The target was a bacterial anti-sigma factor antagonist: MATVNVEQTQQGVVLKIDGRFDFNLHGEFRDAYEGALRENEPAKFIIDMAGTEYMDSSALGMLLILRDRLGCNSNRQVIVNCNKDILEILQVSNFDKLFTIQ

The starting binder was a nanobody: QVQLQESGGGLVQAGGSLRLSCAASERTSNILLRGWFRQAPGREREFLAQILWQVGLTYYAESVKDRTTISRDNAKNTVYLEMNNLNADDTGIYFCAAVEIIIRSGKPLKTYWGQGTQVTVSS

Modelled complex:
Amino acid sequence: MATVNVEQTQQGVVLKIDGRFDFNLHGEFRDAYEGALRENEPAKFIIDMAGTEYMDSSALGMLLILRDRLGCNSNRQVIVNCNKDILEILQVSNFDKLFTIQ
Amino acid sequence: QVQLQESGGGLVQAGGSLRLSCAASERTSNILLRGWFRQAPGREREFLAQILWQVGLTYYAESVKDRTTISRDNAKNTVYLEMNNLNADDTGIYFCAAVEIIIRSGKPLKTYWGQGTQVTVSS
């Protein structure tokens, strides 16, 4: 079972993605960031992948949709805590050119 | 396993255009991207362009982005490379690639390579 958990912080909104980041998570991911945008206009979103075991092209698409929603500004989206497998997918896809990856 | 077949190489005049295609033998649901690379004599293999297979997002090497287009035809399971305004530095072997997400212990991706096709730019 994959989940998206939302946490408001002073640095921004944290989206914690646990399990498989694939198309099945699409609705939950969208609801999470749209909900956060309705409540505030956070300076940035922190996409926390500490619990992320898998990601595919659908997940990359979901991240791009969020990026477009935020005005294609790499400073407003930070991806953190990737394991080595997730990091490799992001690097091969050249997502380090689109997002800050820490 | 996926087998990649490049076509469209050969001799091209300086200032001309290169149009390559790369068909894949089988369709897999877990392809992350398809891409193009080249290798000039005495140099390392150089990335040119890639396309995220599902979403269609493209990314280009800075050195060629102004004159290069990658595109796909999903129905034909084929990726294309078009490059204009060729010069002698574009001579080399051009390879297509496909990257599959496999998620195995220690190795999340598998890269398939075509055999390569020679492109020679004459003056």

The site combined helical residues, including hydrophobic Leu60, Leu64, Ile89, Val92 and Phe95 and acidic Asp85 and Glu88, with loop residues Tyr54, Asp56 and Asn94. All three of the nanobody's binding loops, CDR1 to CDR3, reached it. Numbering is sequential along each chain, with no antibody scheme applied. Every structure and binding effect described here was computed rather than measured.

## Design 1: positions 32 and 101

With threonine in place of Leu32 and histidine in place of Ile101, predicted affinity fell far below that of the starting binder. Leu32 in CDR1 had rested against target Ile89, and Ile101 in CDR3 against target Tyr54 and Asp56. No reliable binding arrangement emerged, perhaps because both new side chains were more polar.

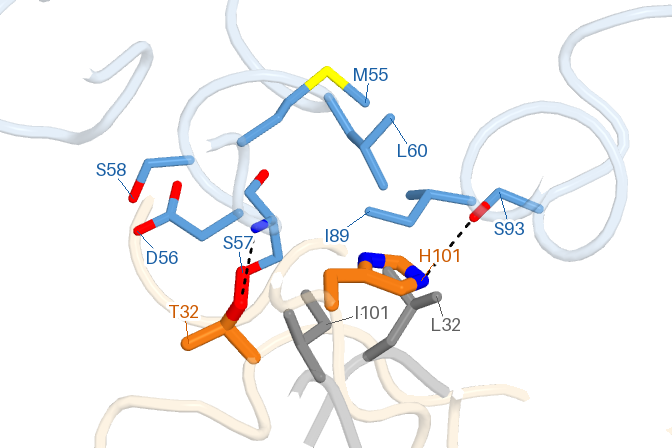
Binder His101 and Thr32 near target Asp56, Ser57 and Ile89, with old side chains gray, new ones orange and target residues blue. Each close-up shows one of several predicted models, with close polar atoms joined by dashes; a bond that most other predictions lack is treated as absent in the text.

## Design 2: positions 31 and 106

For alanine in place of Ile31 and aspartate in place of Gly106, the prediction was a loss of affinity. Ala31 gained a backbone hydrogen bond to target Ser57, which binder Leu32 now also touched. Position 106 lost its faint contact with target Lys84. An added carboxylate near the target's acidic residues may have outweighed the gains.

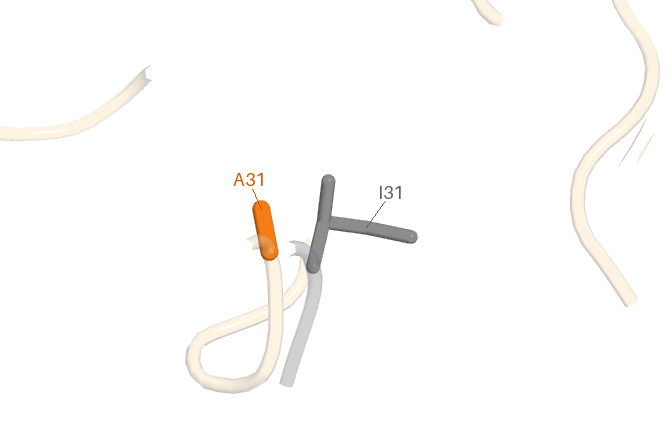
Alanine in place of binder Ile31, with no target residue close enough to draw.

## Design 3: positions 33 and 104

With isoleucine in place of Leu33 and proline in place of Arg104, binding was expected to decrease sharply. Leu33 in CDR1 had lain against target Val92, while Arg104 had no stable partner. The complex could not be modelled confidently. Altered branching or a proline constraining CDR3 could have been responsible.

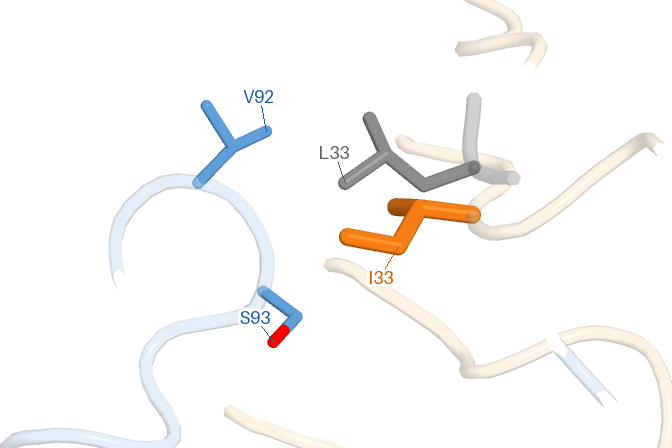
Isoleucine in place of binder Leu33, near target Val92 and Ser93.

## Design 4: positions 52 and 109

The design with arginine in place of Leu52 and serine in place of Leu109 was predicted to bind far more weakly. Leu52 in CDR2 had contacted target Leu60, Ser93 and Phe95, and Leu109 in CDR3 had covered target Glu88, Ile89 and Val92. No dependable complex emerged; charged or small polar groups plausibly suited these largely nonpolar patches poorly.

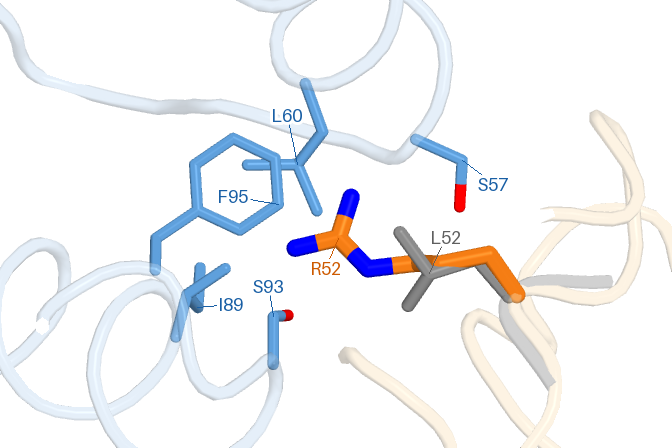
Arginine in place of binder Leu52, overlaid on the earlier pose near target Leu60, Ser93 and Phe95.

## Design 5: positions 32 and 109

The computed outcome of valine in place of Leu32 and isoleucine in place of Leu109 was a large loss of binding. Both leucines had touched target Ile89, and the binder's placement now became uncertain. Both replacements were hydrophobic, suggesting that reach or branching mattered at one position or both.

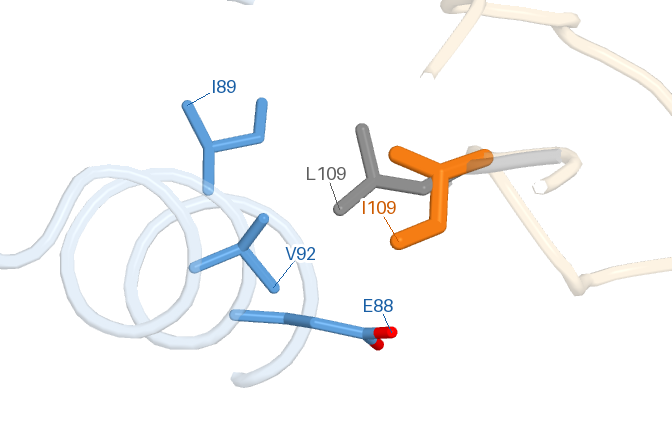
Isoleucine in place of binder Leu109, overlaid on the earlier pose near target Glu88, Ile89 and Val92.

## Design 6: positions 59 and 101

With phenylalanine in place of Tyr59 and leucine in place of Ile101, predicted affinity improved. Lacking the hydroxyl, Phe59 in CDR2 kept target Asn94 and exchanged Lys97 for Leu98. Leu101 kept target Asp56 and exchanged Tyr54 for Ile89, which also gained contact with binder Pro108 and lost it with binder Leu32. The new nonpolar pairings may have helped. Both replacements were carried forward as the best design so far.

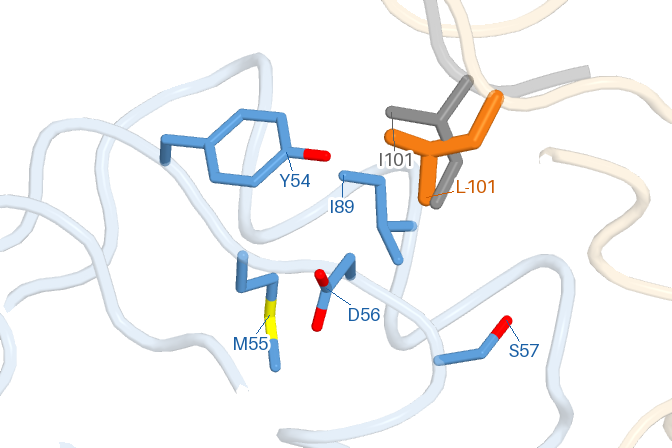
Leucine in place of binder Ile101, near target Tyr54, Asp56 and Ile89.

## Design 7: positions 52 and 101

For phenylalanine in place of Leu52 and methionine in place of Leu101, the prediction was a large loss of affinity relative to design 6. Leu52 had met target Ser93, and Leu101 target Asp56 and Ile89. Without a trustworthy new structure, crowding by the ring and methionine's flexibility remained only possible explanations.

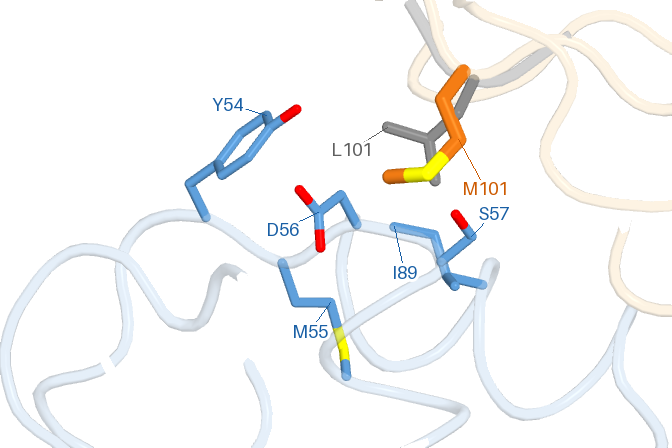
Methionine in place of binder Leu101, near target Asp56 and Ile89.

## Design 8: positions 33 and 57

With arginine in place of Leu33 and serine in place of Leu57, binding was expected to drop steeply. Leu33 had covered target Val92, and Leu57 in CDR2 target Leu64. The binder could not be placed reliably, consistent with the removal of two hydrophobic pairings.

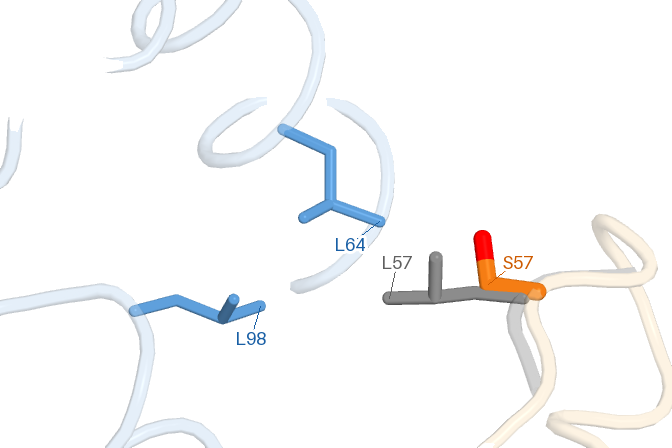
Serine in place of binder Leu57, overlaid on the earlier pose near target Leu64 and Leu98.

## Design 9: positions 28 and 59

The design with asparagine in place of Thr28 and tyrosine in place of Phe59 was predicted to bind about as well as the best design so far. Position 28 in CDR1 made no lasting contact either way. Tyr59 returned from target Leu98 to Lys97, and binder Gln50 gained a hydrogen bond to the backbone of target Ser93. Either ring seemed acceptable, and design 6 was retained.

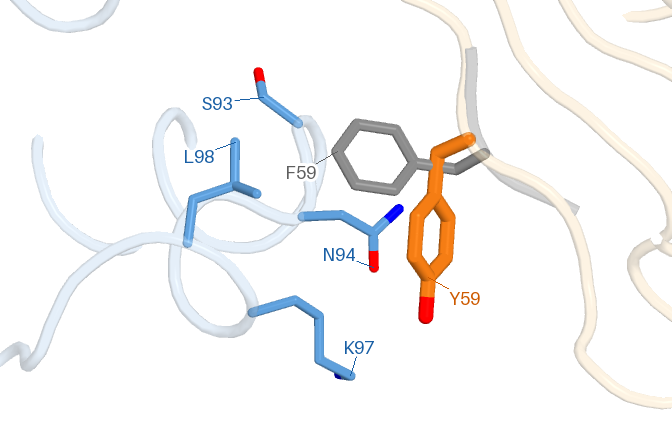
Tyrosine in place of binder Phe59, near target Asn94, Lys97 and Leu98.

## Design 10: positions 101 and 108

The computed outcome of tyrosine in place of Leu101 and glutamate in place of Pro108 was a large loss of binding. Tyr101 kept target Asp56 but lost Ile89. Pro108 had nestled against target Asp85, Glu88 and Ile89, whereas glutamate only grazed Asp85, possibly through charge repulsion. Binder Gln50 also lost its hydrogen bond to the backbone of target Val92.

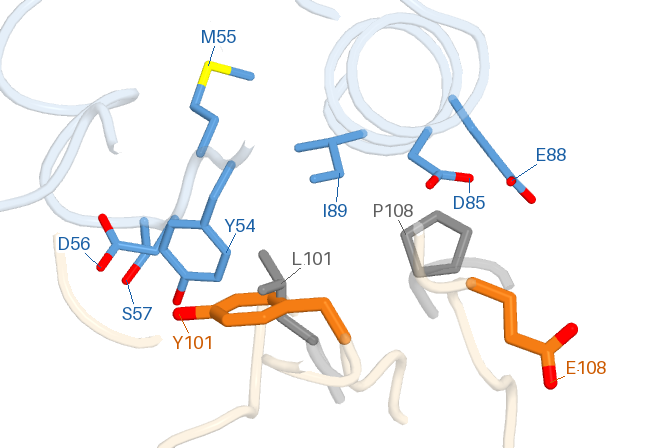
Binder replacements Tyr101 and Glu108, near target Asp56, Asp85, Glu88 and Ile89.

## Design 11: positions 57 and 106

With isoleucine in place of Leu57 and aspartate in place of Gly106, predicted affinity worsened greatly. Ile57 scarcely reached leucine's former partner, target Leu64, and Asp106 lost glycine's backbone hydrogen bond to target Asp85. As in design 2, aspartate may have been unwelcome beside an acidic surface.

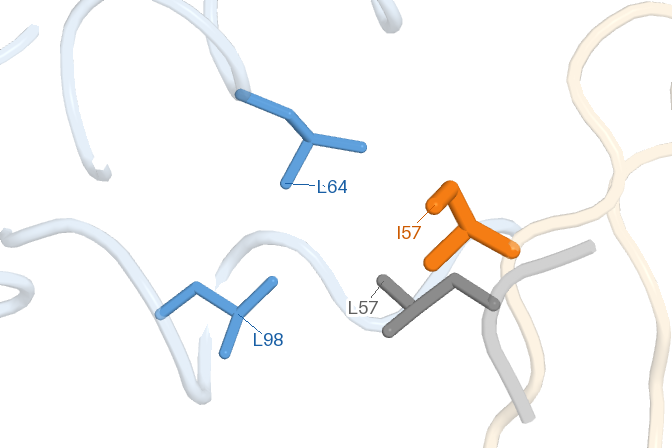
Isoleucine in place of binder Leu57, near target Leu64 and Leu98.

## Design 12: positions 101 and 109

For methionine in place of Leu101 and aspartate in place of Leu109, the prediction was a severe loss of affinity. Both leucines had contacted target Ile89, and no convincing complex remained. Aspartate would presumably have brought negative charge beside target Glu88 while uncovering Val92, although its effect was not isolated.

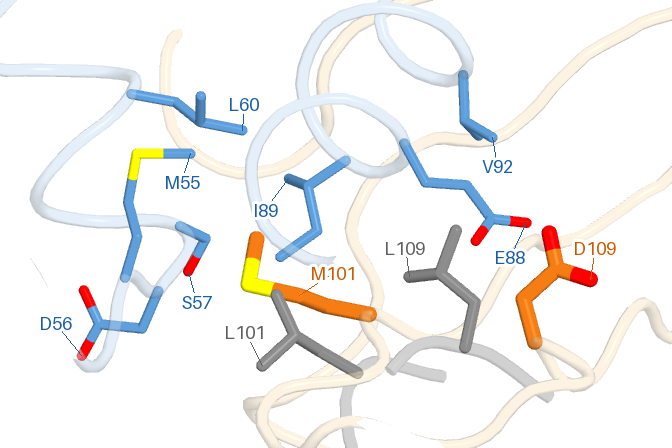
Binder replacements Met101 and Asp109, near target Asp56, Glu88, Ile89 and Val92.

## Design 13: positions 59 and 101

With tyrosine in place of Phe59 and arginine in place of Leu101, binding was expected to decrease greatly. The new contacts could not be assigned reliably. Since design 9 had tolerated Tyr59, arginine was the likelier cause, perhaps too long and polar for leucine's spot between target Asp56 and Ile89.

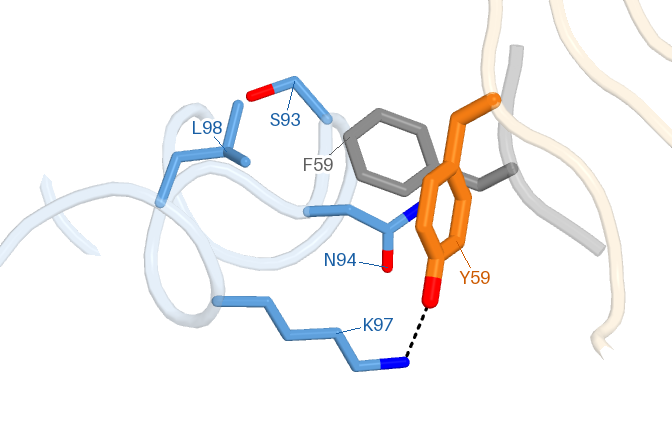
Tyrosine in place of binder Phe59, near target Asn94, Lys97 and Leu98.

## Design 14: positions 52 and 59

The design with glutamate in place of Leu52 and asparagine in place of Phe59 was predicted to bind far more weakly. CDR2 gave up the nonpolar side chains that had met target Ser93, Asn94 and Leu98, which may explain why no well-defined binding arrangement emerged.

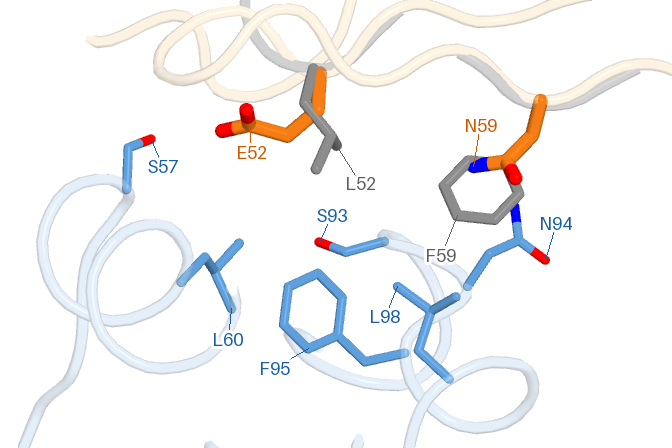
Binder replacements Glu52 and Asn59, overlaid on the earlier pose near target Ser93, Asn94 and Leu98.

## Design 15: positions 100 and 103

The computed outcome of leucine in place of Glu100 and glycine in place of Ile103 was a gain in binding. Position 100 made no stable target contact before or after, and Gly103 only brushed target Tyr54, against which isoleucine had rested. The contacts did not explain the gain. Both CDR3 replacements were kept in the new best design so far.

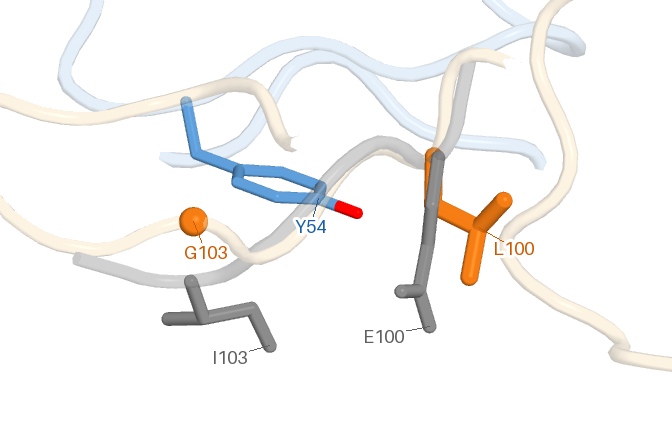
Binder replacements Gly103 and Leu100, with target Tyr54.

## Design 16: positions 101 and 105

With isoleucine in place of Leu101 and alanine in place of Ser105, predicted affinity improved over design 15. Ile101 kept target Asp56 and exchanged Ile89 for Tyr54, while Ala105, like serine, only skimmed target Asp85. Isoleucine may have covered surface vacated by binder Ile103, but neither replacement was tried alone. Both were kept.

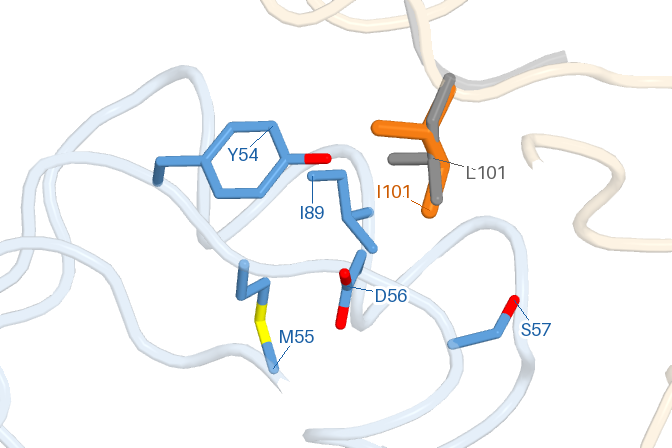
Isoleucine in place of binder Leu101, near target Tyr54, Asp56 and Ile89.

## What the predictions favored

Design 16 was the best overall, with a confidently modelled interface and far better predicted binding than the starting nanobody. Its net changes were Phe59, Leu100, Gly103 and Ala105.

Its sequence was: QVQLQESGGGLVQAGGSLRLSCAASERTSNILLRGWFRQAPGREREFLAQILWQVGLTFYAESVKDRTTISRDNAKNTVYLEMNNLNADDTGIYFCAAVLIIGRAGKPLKTYWGQGTQVTVSS

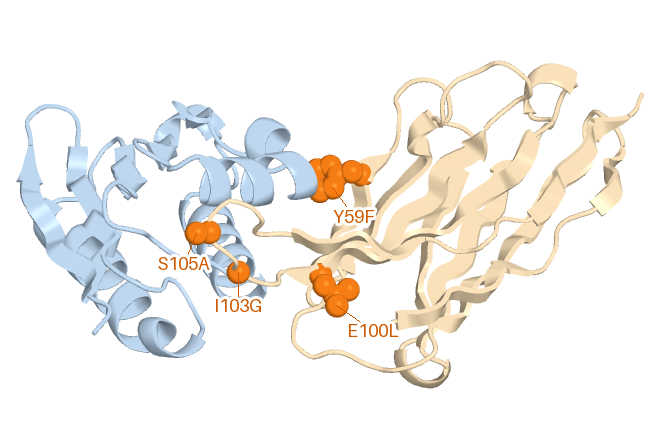
The final complex, with the target pale blue, the binder pale orange and side chains that differ from the start as orange spheres.

The predictions favored closely fitted nonpolar side chains: binder leucines at 33, 52, 57 and 109, facing target Val92, Ser93, Leu64 and the Glu88–Ile89–Val92 patch, respectively. They also favored phenylalanine or tyrosine at 59 beside target Asn94, leucine or isoleucine at 101 beside target Asp56, and proline at 108 against target Asp85, Glu88 and Ile89. Hydrogen bonds completed the interface, from binder Gln50 to the backbone of target Val92, and from the backbones of binder Ile31 and Gly106 to target Ser57 and Asp85.

The predictions disfavored polar or charged replacements of the contacting leucines, and acidic residues at binder positions 106, 108 and 109, near the target's acidic helix. Even designs that exchanged leucine at 32, 33, 57 or 109 for valine or isoleucine fared poorly. Because replacements always came in pairs, these preferences for individual positions remained inferences.